# Substitutions in a nanobody directed at a *Wielerella bovis* glutaredoxin family protein

The starting design was a nanobody (VHH) modelled against a glutaredoxin family protein from *Wielerella bovis*, with its CDR2 loop resting on two helical segments and an adjoining loop. All structures and outcomes described here were computed predictions, and none was tested by experiment.

Target: MKKSSIMLFISLAMFACSSEVSYKTEDVQALAQSVKAHEITLYGTADCIYCTQAKQWLNQNQFAFTDCDINNNAQCAAQFKHHQGYGTPLIVIQRHGKQHIMRNGFDSDEFLLALQSGK

Starting design: QVQLQESGGGLVQAGGSLRLSCTYSGQTSSILAMGWFRQAPGKERETVATIHFVFDRTQYADAVKGRFTISRDNAKDTVYLEMNSLKPEDTAVYYCASRLVFSRRGGFDNWGQGTQVTVSS

Backbone model:
Amino acid sequence: MKKSSIMLFISLAMFACSSEVSYKTEDVQALAQSVKAHEITLYGTADCIYCTQAKQWLNQNQFAFTDCDINNNAQCAAQFKHHQGYGTPLIVIQRHGKQHIMRNGFDSDEFLLALQSGK
Amino acid sequence: QVQLQESGGGLVQAGGSLRLSCTYSGQTSSILAMGWFRQAPGKERETVATIHFVFDRTQYADAVKGRFTISRDNAKDTVYLEMNSLKPEDTAVYYCASRLVFSRRGGFDNWGQGTQVTVSS
């Protein structure tokens, strides 16, 4: 009971501050219908678990994207280096004349915010 | 770095209205959420209202629901707090704060200087 009470306070604070906000399905779907595959490029590899998780999220929410395998496509590898990629996945969003690079893996809040930049 | 500047505070009679403004500048493309917070003398700082920049979702403290409205004007890089039906217990210093996309542990970690709101009886 004593240890659980302390851990519950810490856990509740972390969960209350979590990055995942529940969005209405219709809002996400409307945004996805407006996005073209060339506007989102995911640089990754076939054995990258975080790349697989990012692609699963994108597919589940019906976002088109360009899947750029840096091990099996020389142009993808060159683009990854050009963007100064450090690890995978690297997600480049090019939309409304603006570019956003997600360098710390896929985060759905960061992704959705970036798609709406440029109004 | 994101800079925040509050304005619009002042003295108002109970039942009156005020609109607070918070302009944000700097690296504003990384702002995930903005909020209004308040601290009355001798009390802890409390959340008043927040706006999450993905689809402009809003949340309010129970004490202000139906009286206060948070909104955003993206063209002016400004978040507003419209305060109606003001009560003496709304008297506090009001702070604007921002949460950035890379703030993974959560929380609002960038704050304005505050603006005084005084509601007289």

Residues are numbered sequentially along each chain, not by an antibody scheme. In the binder's CDR2, Phe55 lay against target Tyr23, Asp27, Val28, Leu31 and Gln116, while Val54 covered target Tyr23, Leu112 and Leu113. Binder His52 met target Val21 and Tyr23, and binder Arg57 hydrogen-bonded to the backbone of target Ser22. Beside this largely hydrophobic patch, Leu32 of CDR1 and Val101 of CDR3 rested on the target's acidic Asp109 and Glu110, respectively. Each design was made from, and compared with, the best one so far, called the parent.

## 1. H52R, V54P and F108Y

Binder His52 and Val54 both touched target Tyr23, whereas Phe108 in CDR3 had no stable contact. Replacing all three gave a design that ranked far worse. It could not be placed reliably on the target, and no single substitution could be blamed.

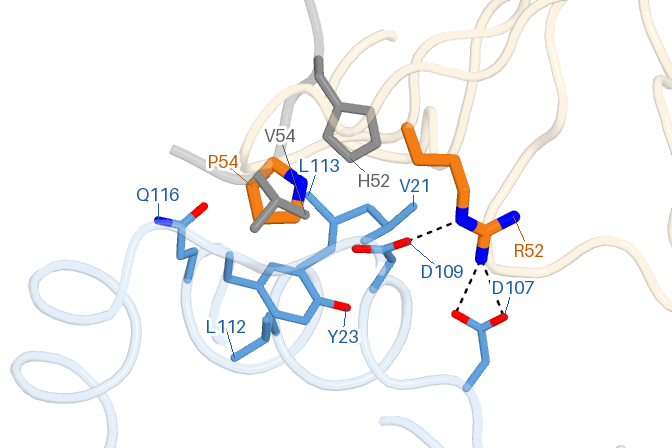
V54P and H52R near target Val21, Tyr23 and Leu112, with old side chains in gray, new ones in orange and target residues in blue. These views use one predicted model apiece and draw its polar contacts as dashes; the text goes by what most predictions agree on, which may be fewer bonds.

## 2. R105I

Arg105 in CDR3, which made no persistent contact, became isoleucine. The design ranked worse. Isoleucine found no steady partner either, so the contacts did not explain the decline.

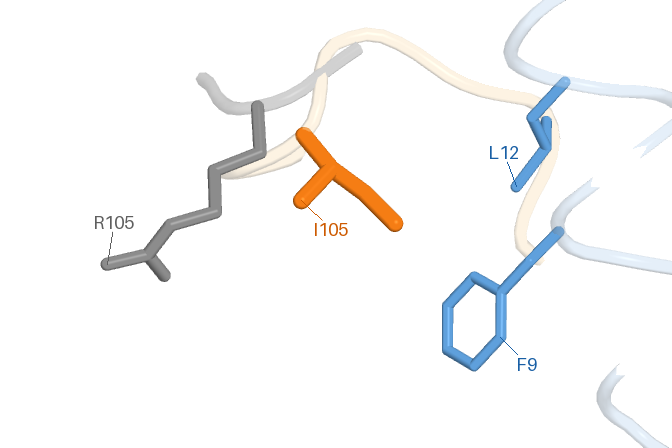
R105I with target Phe9 and Leu12, the parent superimposed on the new pose.

## 3. L32K, R57L and G106W

These substitutions replaced the leucine on target Asp109, the arginine bonded to target Ser22 and a CDR3 glycine with no regular partner. The result ranked far worse and had no dependable pose. Leucine cannot supply arginine's side-chain hydrogen bond, but the new lysine or bulky tryptophan might equally have been responsible.

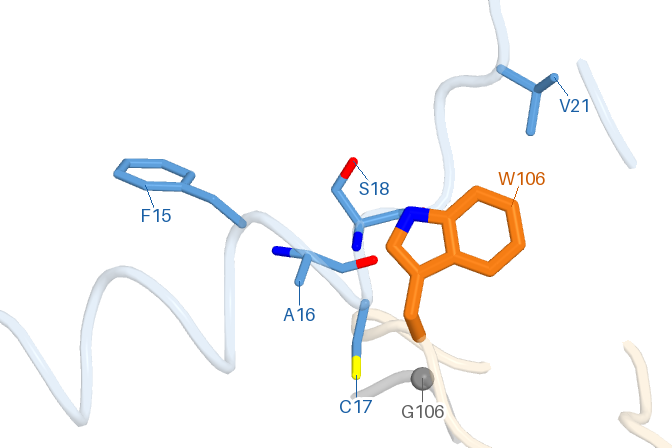
G106W overlaid on the parent's pose, near target Phe15, Cys17 and Val21.

## 4. H52L, V54Q and F55L

Three CDR2 residues gathered around target Tyr23 were exchanged together. This design also ranked far worse, and its position was uncertain. A polar glutamine and the loss of the phenyl ring plausibly suited the hydrophobic patch poorly, although their effects were not separated.

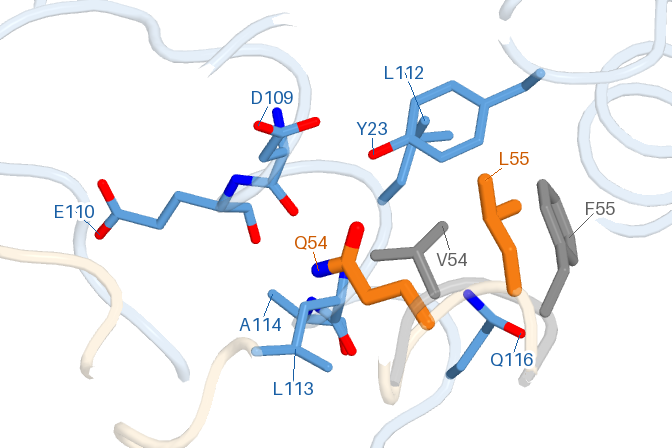
F55L and V54Q overlaid on the parent's pose, near target Tyr23, Leu112 and Leu113.

## 5. H52L, V54I and R57T

In the parent, His52 and Arg57 engaged the target loop from Val21 to Tyr23, and Val54 bridged target Tyr23, Leu112 and Leu113. Substituting them left the ranking essentially unchanged, and the parent was retained. In a shifted pose, binder Leu52 kept target Tyr23, Ile54 additionally reached target Asp109, and Thr57 only grazed the loop. Binder Phe55 gained a backbone hydrogen bond to target Gln116, so new contacts may have offset those lost.

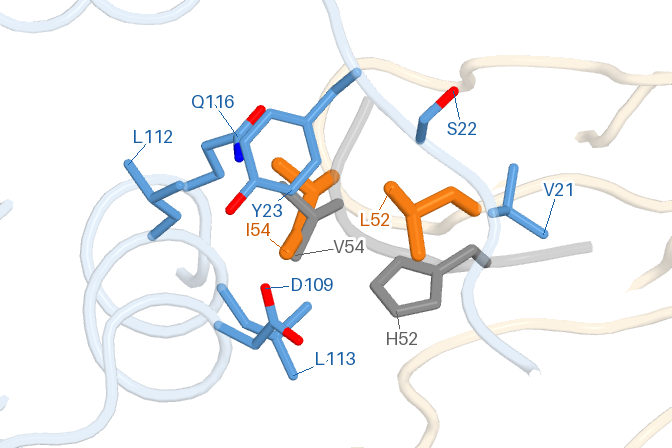
V54I and H52L among target Val21, Tyr23, Asp109 and Leu112.

## 6. S30T, F55W and R105S

Binder Ser30 brushed target Leu113, Phe55 sat among target Tyr23, Val28, Leu31 and their neighbours, and Arg105 had no steady partner. With all three replaced, the design ranked far worse. No reliable pose emerged. Tryptophan may have been too large for the phenylalanine site, but it was not tested alone.

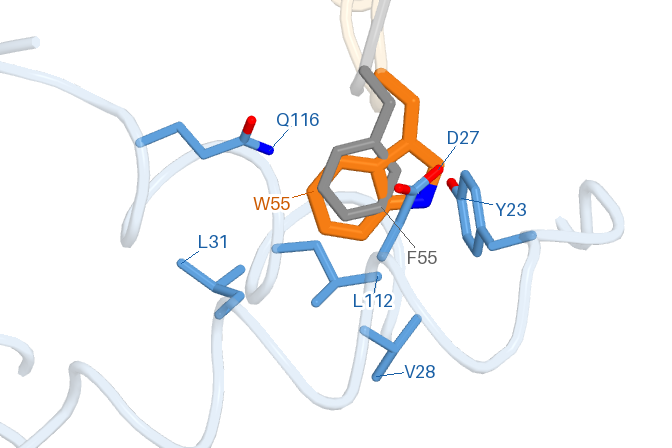
F55W overlaid on the parent's pose, near target Tyr23, Val28 and Leu31.

## 7. S29D

Aspartate replaced Ser29, a CDR1 residue in marginal contact with target Leu113. The design ranked about level with the parent and was not kept. The new contact was equally faint, suggesting a position too peripheral for the charge to matter.

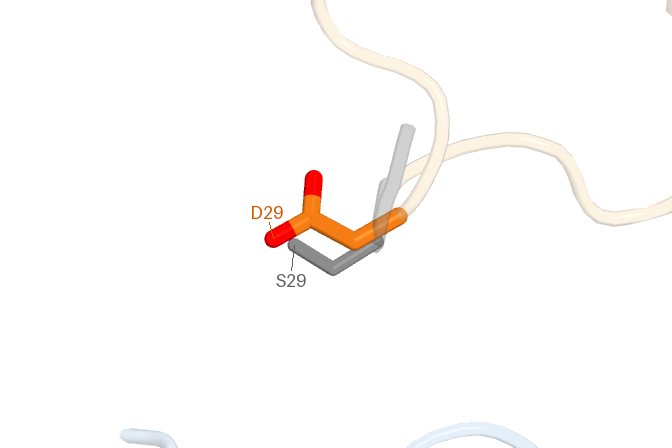
S29D, with no target residue near enough to be drawn.

## 8. L32R

Binder Leu32, which lay on target Asp109, became arginine. The design ranked far worse and could not be positioned with confidence. Although arginine can pair with carboxylates, the compact nonpolar shape of leucine apparently mattered more than complementary charge.

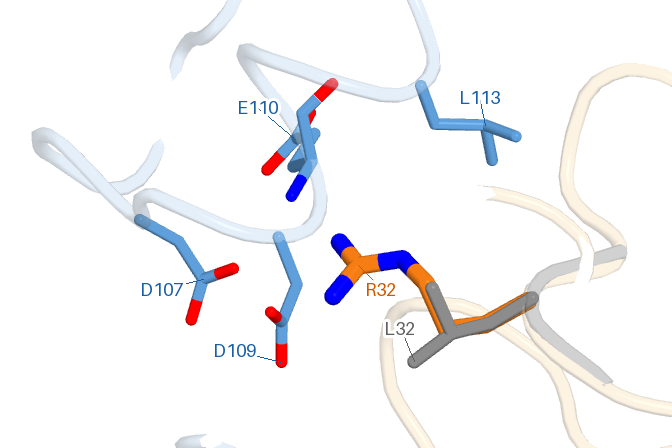
L32R overlaid on the parent's pose, near target Asp107, Asp109 and Glu110.

## 9. V54P, F102G and G107S

Binder Val54 contacted target Tyr23, Leu112 and Leu113, while Phe102 and Gly107 in CDR3 had no lasting contacts. The triple substitution ranked better and became the parent. Pro54 preserved the contacts of valine, and binder Phe55 now reached target Leu112. Target Tyr23 lost binder His52 but gained binder Arg57, which also came close to the like charge of target Lys24. Proline may have stiffened CDR2 while keeping it nonpolar, although the CDR3 changes could also account for the gain. It was evidently tolerable here, despite its presence in design 1.

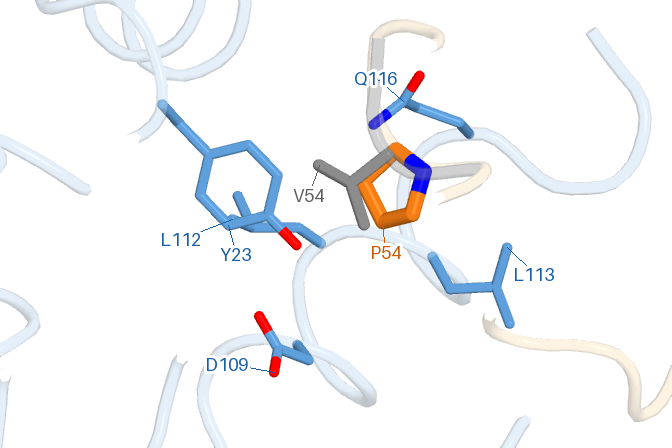
V54P beside target Tyr23, Leu112 and Leu113.

## 10. H52R

In the new parent, His52 rested only on target Val21. Arginine in its place ranked far worse, with no trustworthy pose. Since leucine had been tolerated in design 5, the length or charge of arginine was a likelier problem than the loss of histidine.

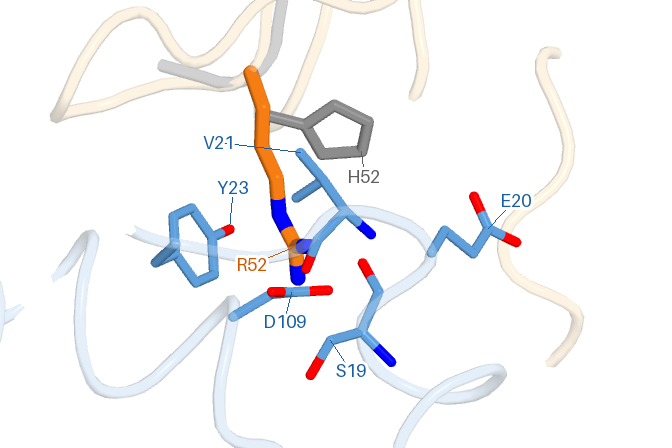
H52R overlaid on the parent's pose, near target Glu20, Val21 and Tyr23.

## 11. L32H

Histidine replaced binder Leu32, which now touched target Asp109 and Leu113. The design ranked far worse. His32 kept only the aspartate contact, and that target residue also gained a hydrogen bond from binder His52, packing from Pro54 and a salt bridge from Arg99. These additions seemingly could not compensate for losing the nonpolar leucine.

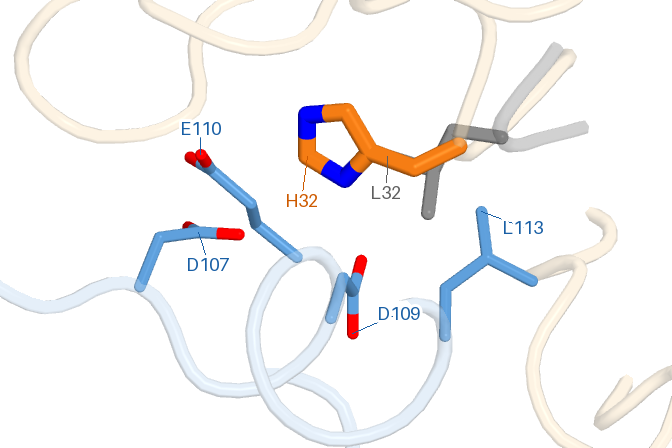
L32H beside target Asp109, Glu110 and Leu113.

## 12. F55Y

This substitution added a hydroxyl to binder Phe55, whose ring was surrounded by target Tyr23, Asp27, Val28, Leu31, Leu112 and Gln116. The tyrosine design ranked far worse and lacked a reliable placement. The site probably offered too little room, or no suitable partner, for a buried polar group.

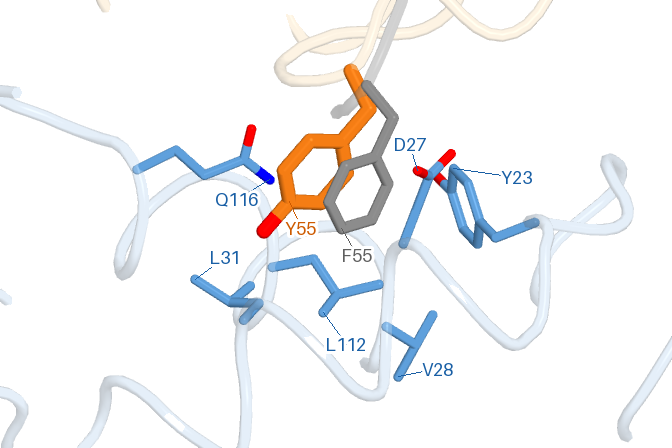
F55Y overlaid on the parent's pose, near target Val28, Leu31 and Leu112.

## 13. R99Q

Arg99 of CDR3, which formed a salt bridge with target Glu20, became glutamine. The ranking scarcely moved, and arginine was retained. Glutamine made no stable contact, implying that this salt bridge contributed little.

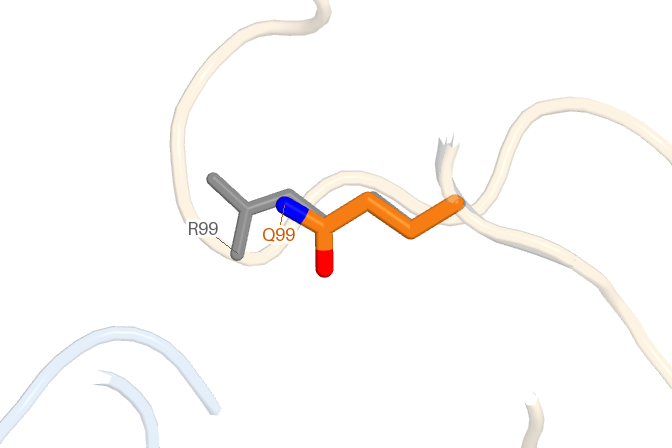
R99Q with the parent superimposed on the new pose and no target residue close enough to show.

## 14. L32D

Aspartate was introduced where binder Leu32 met target Asp109 and Leu113. This design ranked worse. The nanobody adopted a different pose, in which Asp32 lightly touched the target's Gln53. Repulsion from the acidic patch may have contributed, but the poor results with arginine and histidine pointed to lost hydrophobic packing as the common cause.

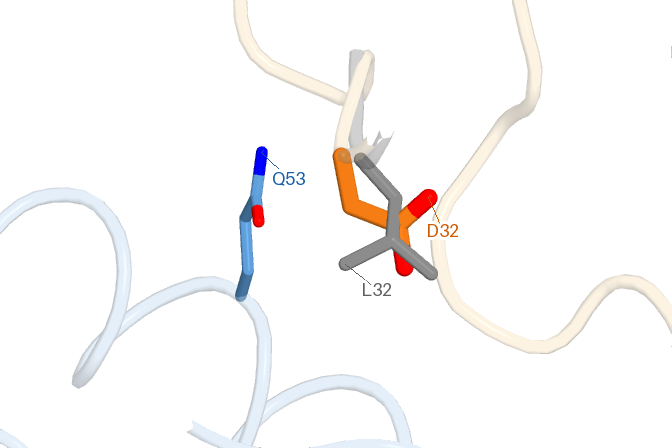
L32D near target Gln53, the parent superimposed on the new pose.

## 15. R105A

Binder Arg105, which in this parent lay against target Glu20, was shortened to alanine. The design ranked better and was carried forward. Ala105 had no steady contact, but binder Leu32 exchanged target Leu113 for Glu110, His52 regained target Tyr23, and Phe53 settled on target Leu113. Binder Arg57 ceased to pack against target Lys24. A small side chain may have let the neighbouring loops seat more favorably. Removing the charge with the bulkier isoleucine had not helped, albeit in an earlier parent.

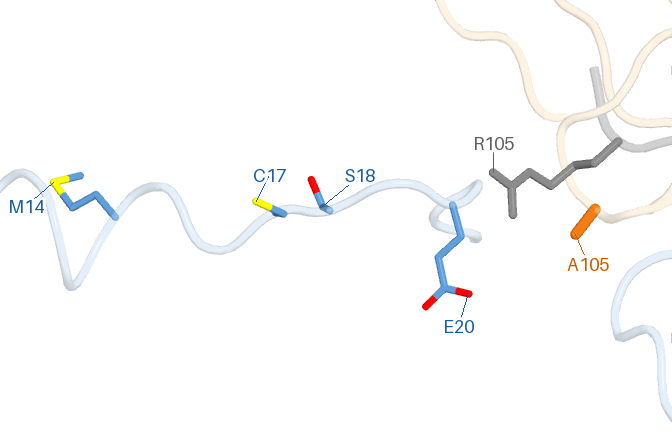
R105A near target Met14, Cys17, Ser18 and Glu20.

## 16. H52R

Arginine was again substituted for binder His52, now in contact with both target Val21 and Tyr23. The design ranked far worse than its parent. No pose was well defined, consistent with a long cationic side chain fitting poorly against these hydrophobic residues.

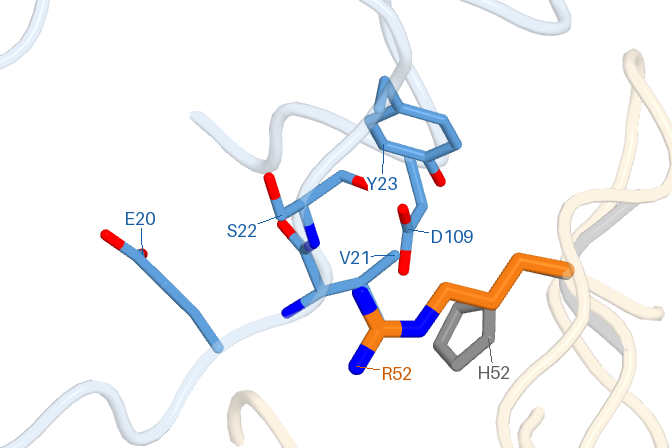
H52R overlaid on the parent's pose, near target Val21, Ser22 and Tyr23.

## 17. F55S

Serine replaced binder Phe55, which spanned target Tyr23 and both helical segments. A far worse ranking followed, without a credible pose. A small polar residue presumably left target Val28, Leu31 and Leu112 without their packing partner.

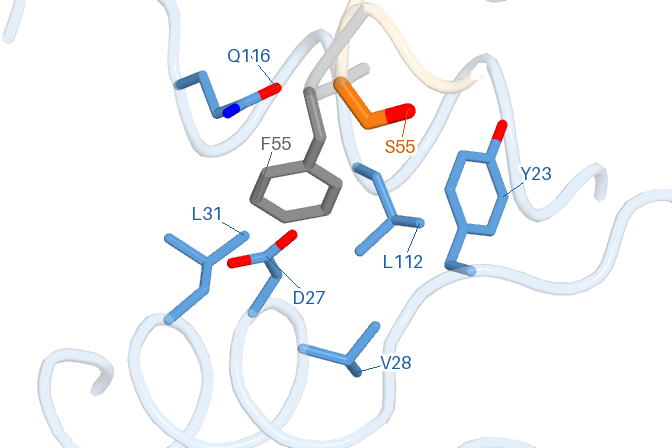
F55S overlaid on the parent's pose, near target Tyr23, Leu31 and Leu112.

## 18. F55Y

Binder Phe55, still between target Tyr23 and the helices, was changed to tyrosine in the current parent. Once more the design ranked far worse and could not be placed securely. Together with the serine result, this suggested that the site needed both the bulk of a ring and a nonpolar tip.

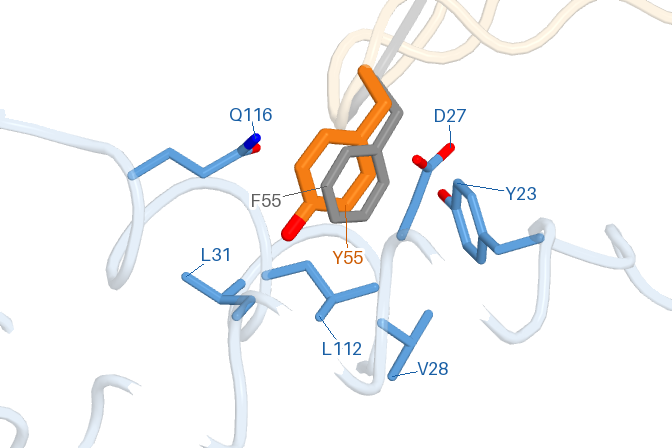
F55Y overlaid on the parent's pose, near target Asp27, Val28 and Gln116.

## 19. I31V

Ile31 in CDR1, which only skimmed target Leu113, was trimmed to valine. The design ranked better and replaced the parent. Val31 touched that leucine just as lightly, while binder Arg57 gained packing against target Val21 and Lys24. The benefit was probably indirect, perhaps a small adjustment in how the loops sat.

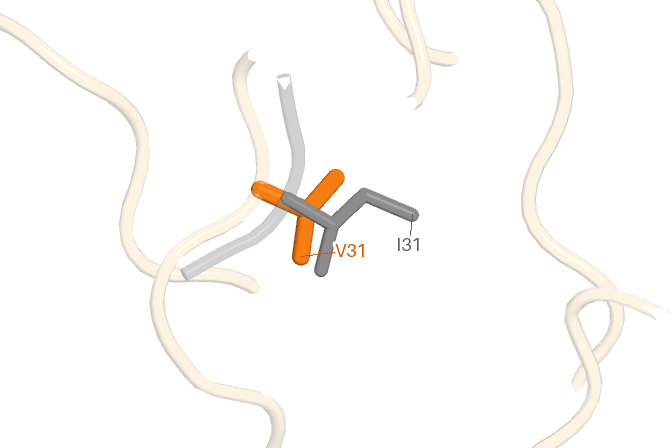
I31V, with no target residue within drawing distance.

## The final design and the preferences of the target

Design 19 was the best overall. It carried I31V, V54P, F102G, R105A and G107S, ranked far better than the starting design and had a confidently predicted interface.

Final design: QVQLQESGGGLVQAGGSLRLSCTYSGQTSSVLAMGWFRQAPGKERETVATIHFPFDRTQYADAVKGRFTISRDNAKDTVYLEMNSLKPEDTAVYYCASRLVGSRAGSFDNWGQGTQVTVSS

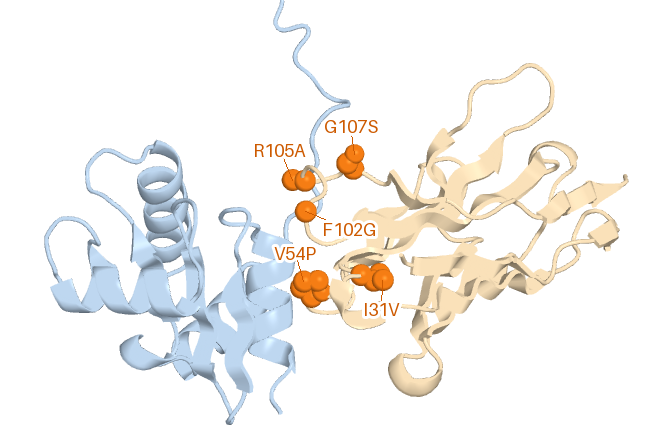
The final complex, with the target in pale blue, the binder in pale orange and side chains that differ from the start as orange spheres.

The predictions favored an interface carried by CDR2. Binder position 55 called for phenylalanine, set against target Tyr23, Asp27, Val28, Leu31, Leu112 and Gln116. Position 54 suited a compact nonpolar residue over target Tyr23, Leu112 and Leu113, with proline in the best design and Phe53 alongside. Histidine at binder position 52 fitted target Val21 and Tyr23, and Arg57 bonded to the backbone of target Ser22, although leucine and threonine were tolerated at these two positions in one combination.

Outside CDR2, the predictions favored leucine at binder position 32 despite its acidic neighbours. Binder Val101 rested on target Glu110, and Arg99 finally formed salt bridges with target Asp107 and Asp109, though it had been dispensable in an earlier parent. At the margins, the smaller Val31 and Ala105 were preferred. The binder changes to avoid, on this computed evidence, were tyrosine or serine at 55, arginine at 52, isoleucine at 105 and charged or polar residues at 32, even where a target carboxylate seemed to invite them.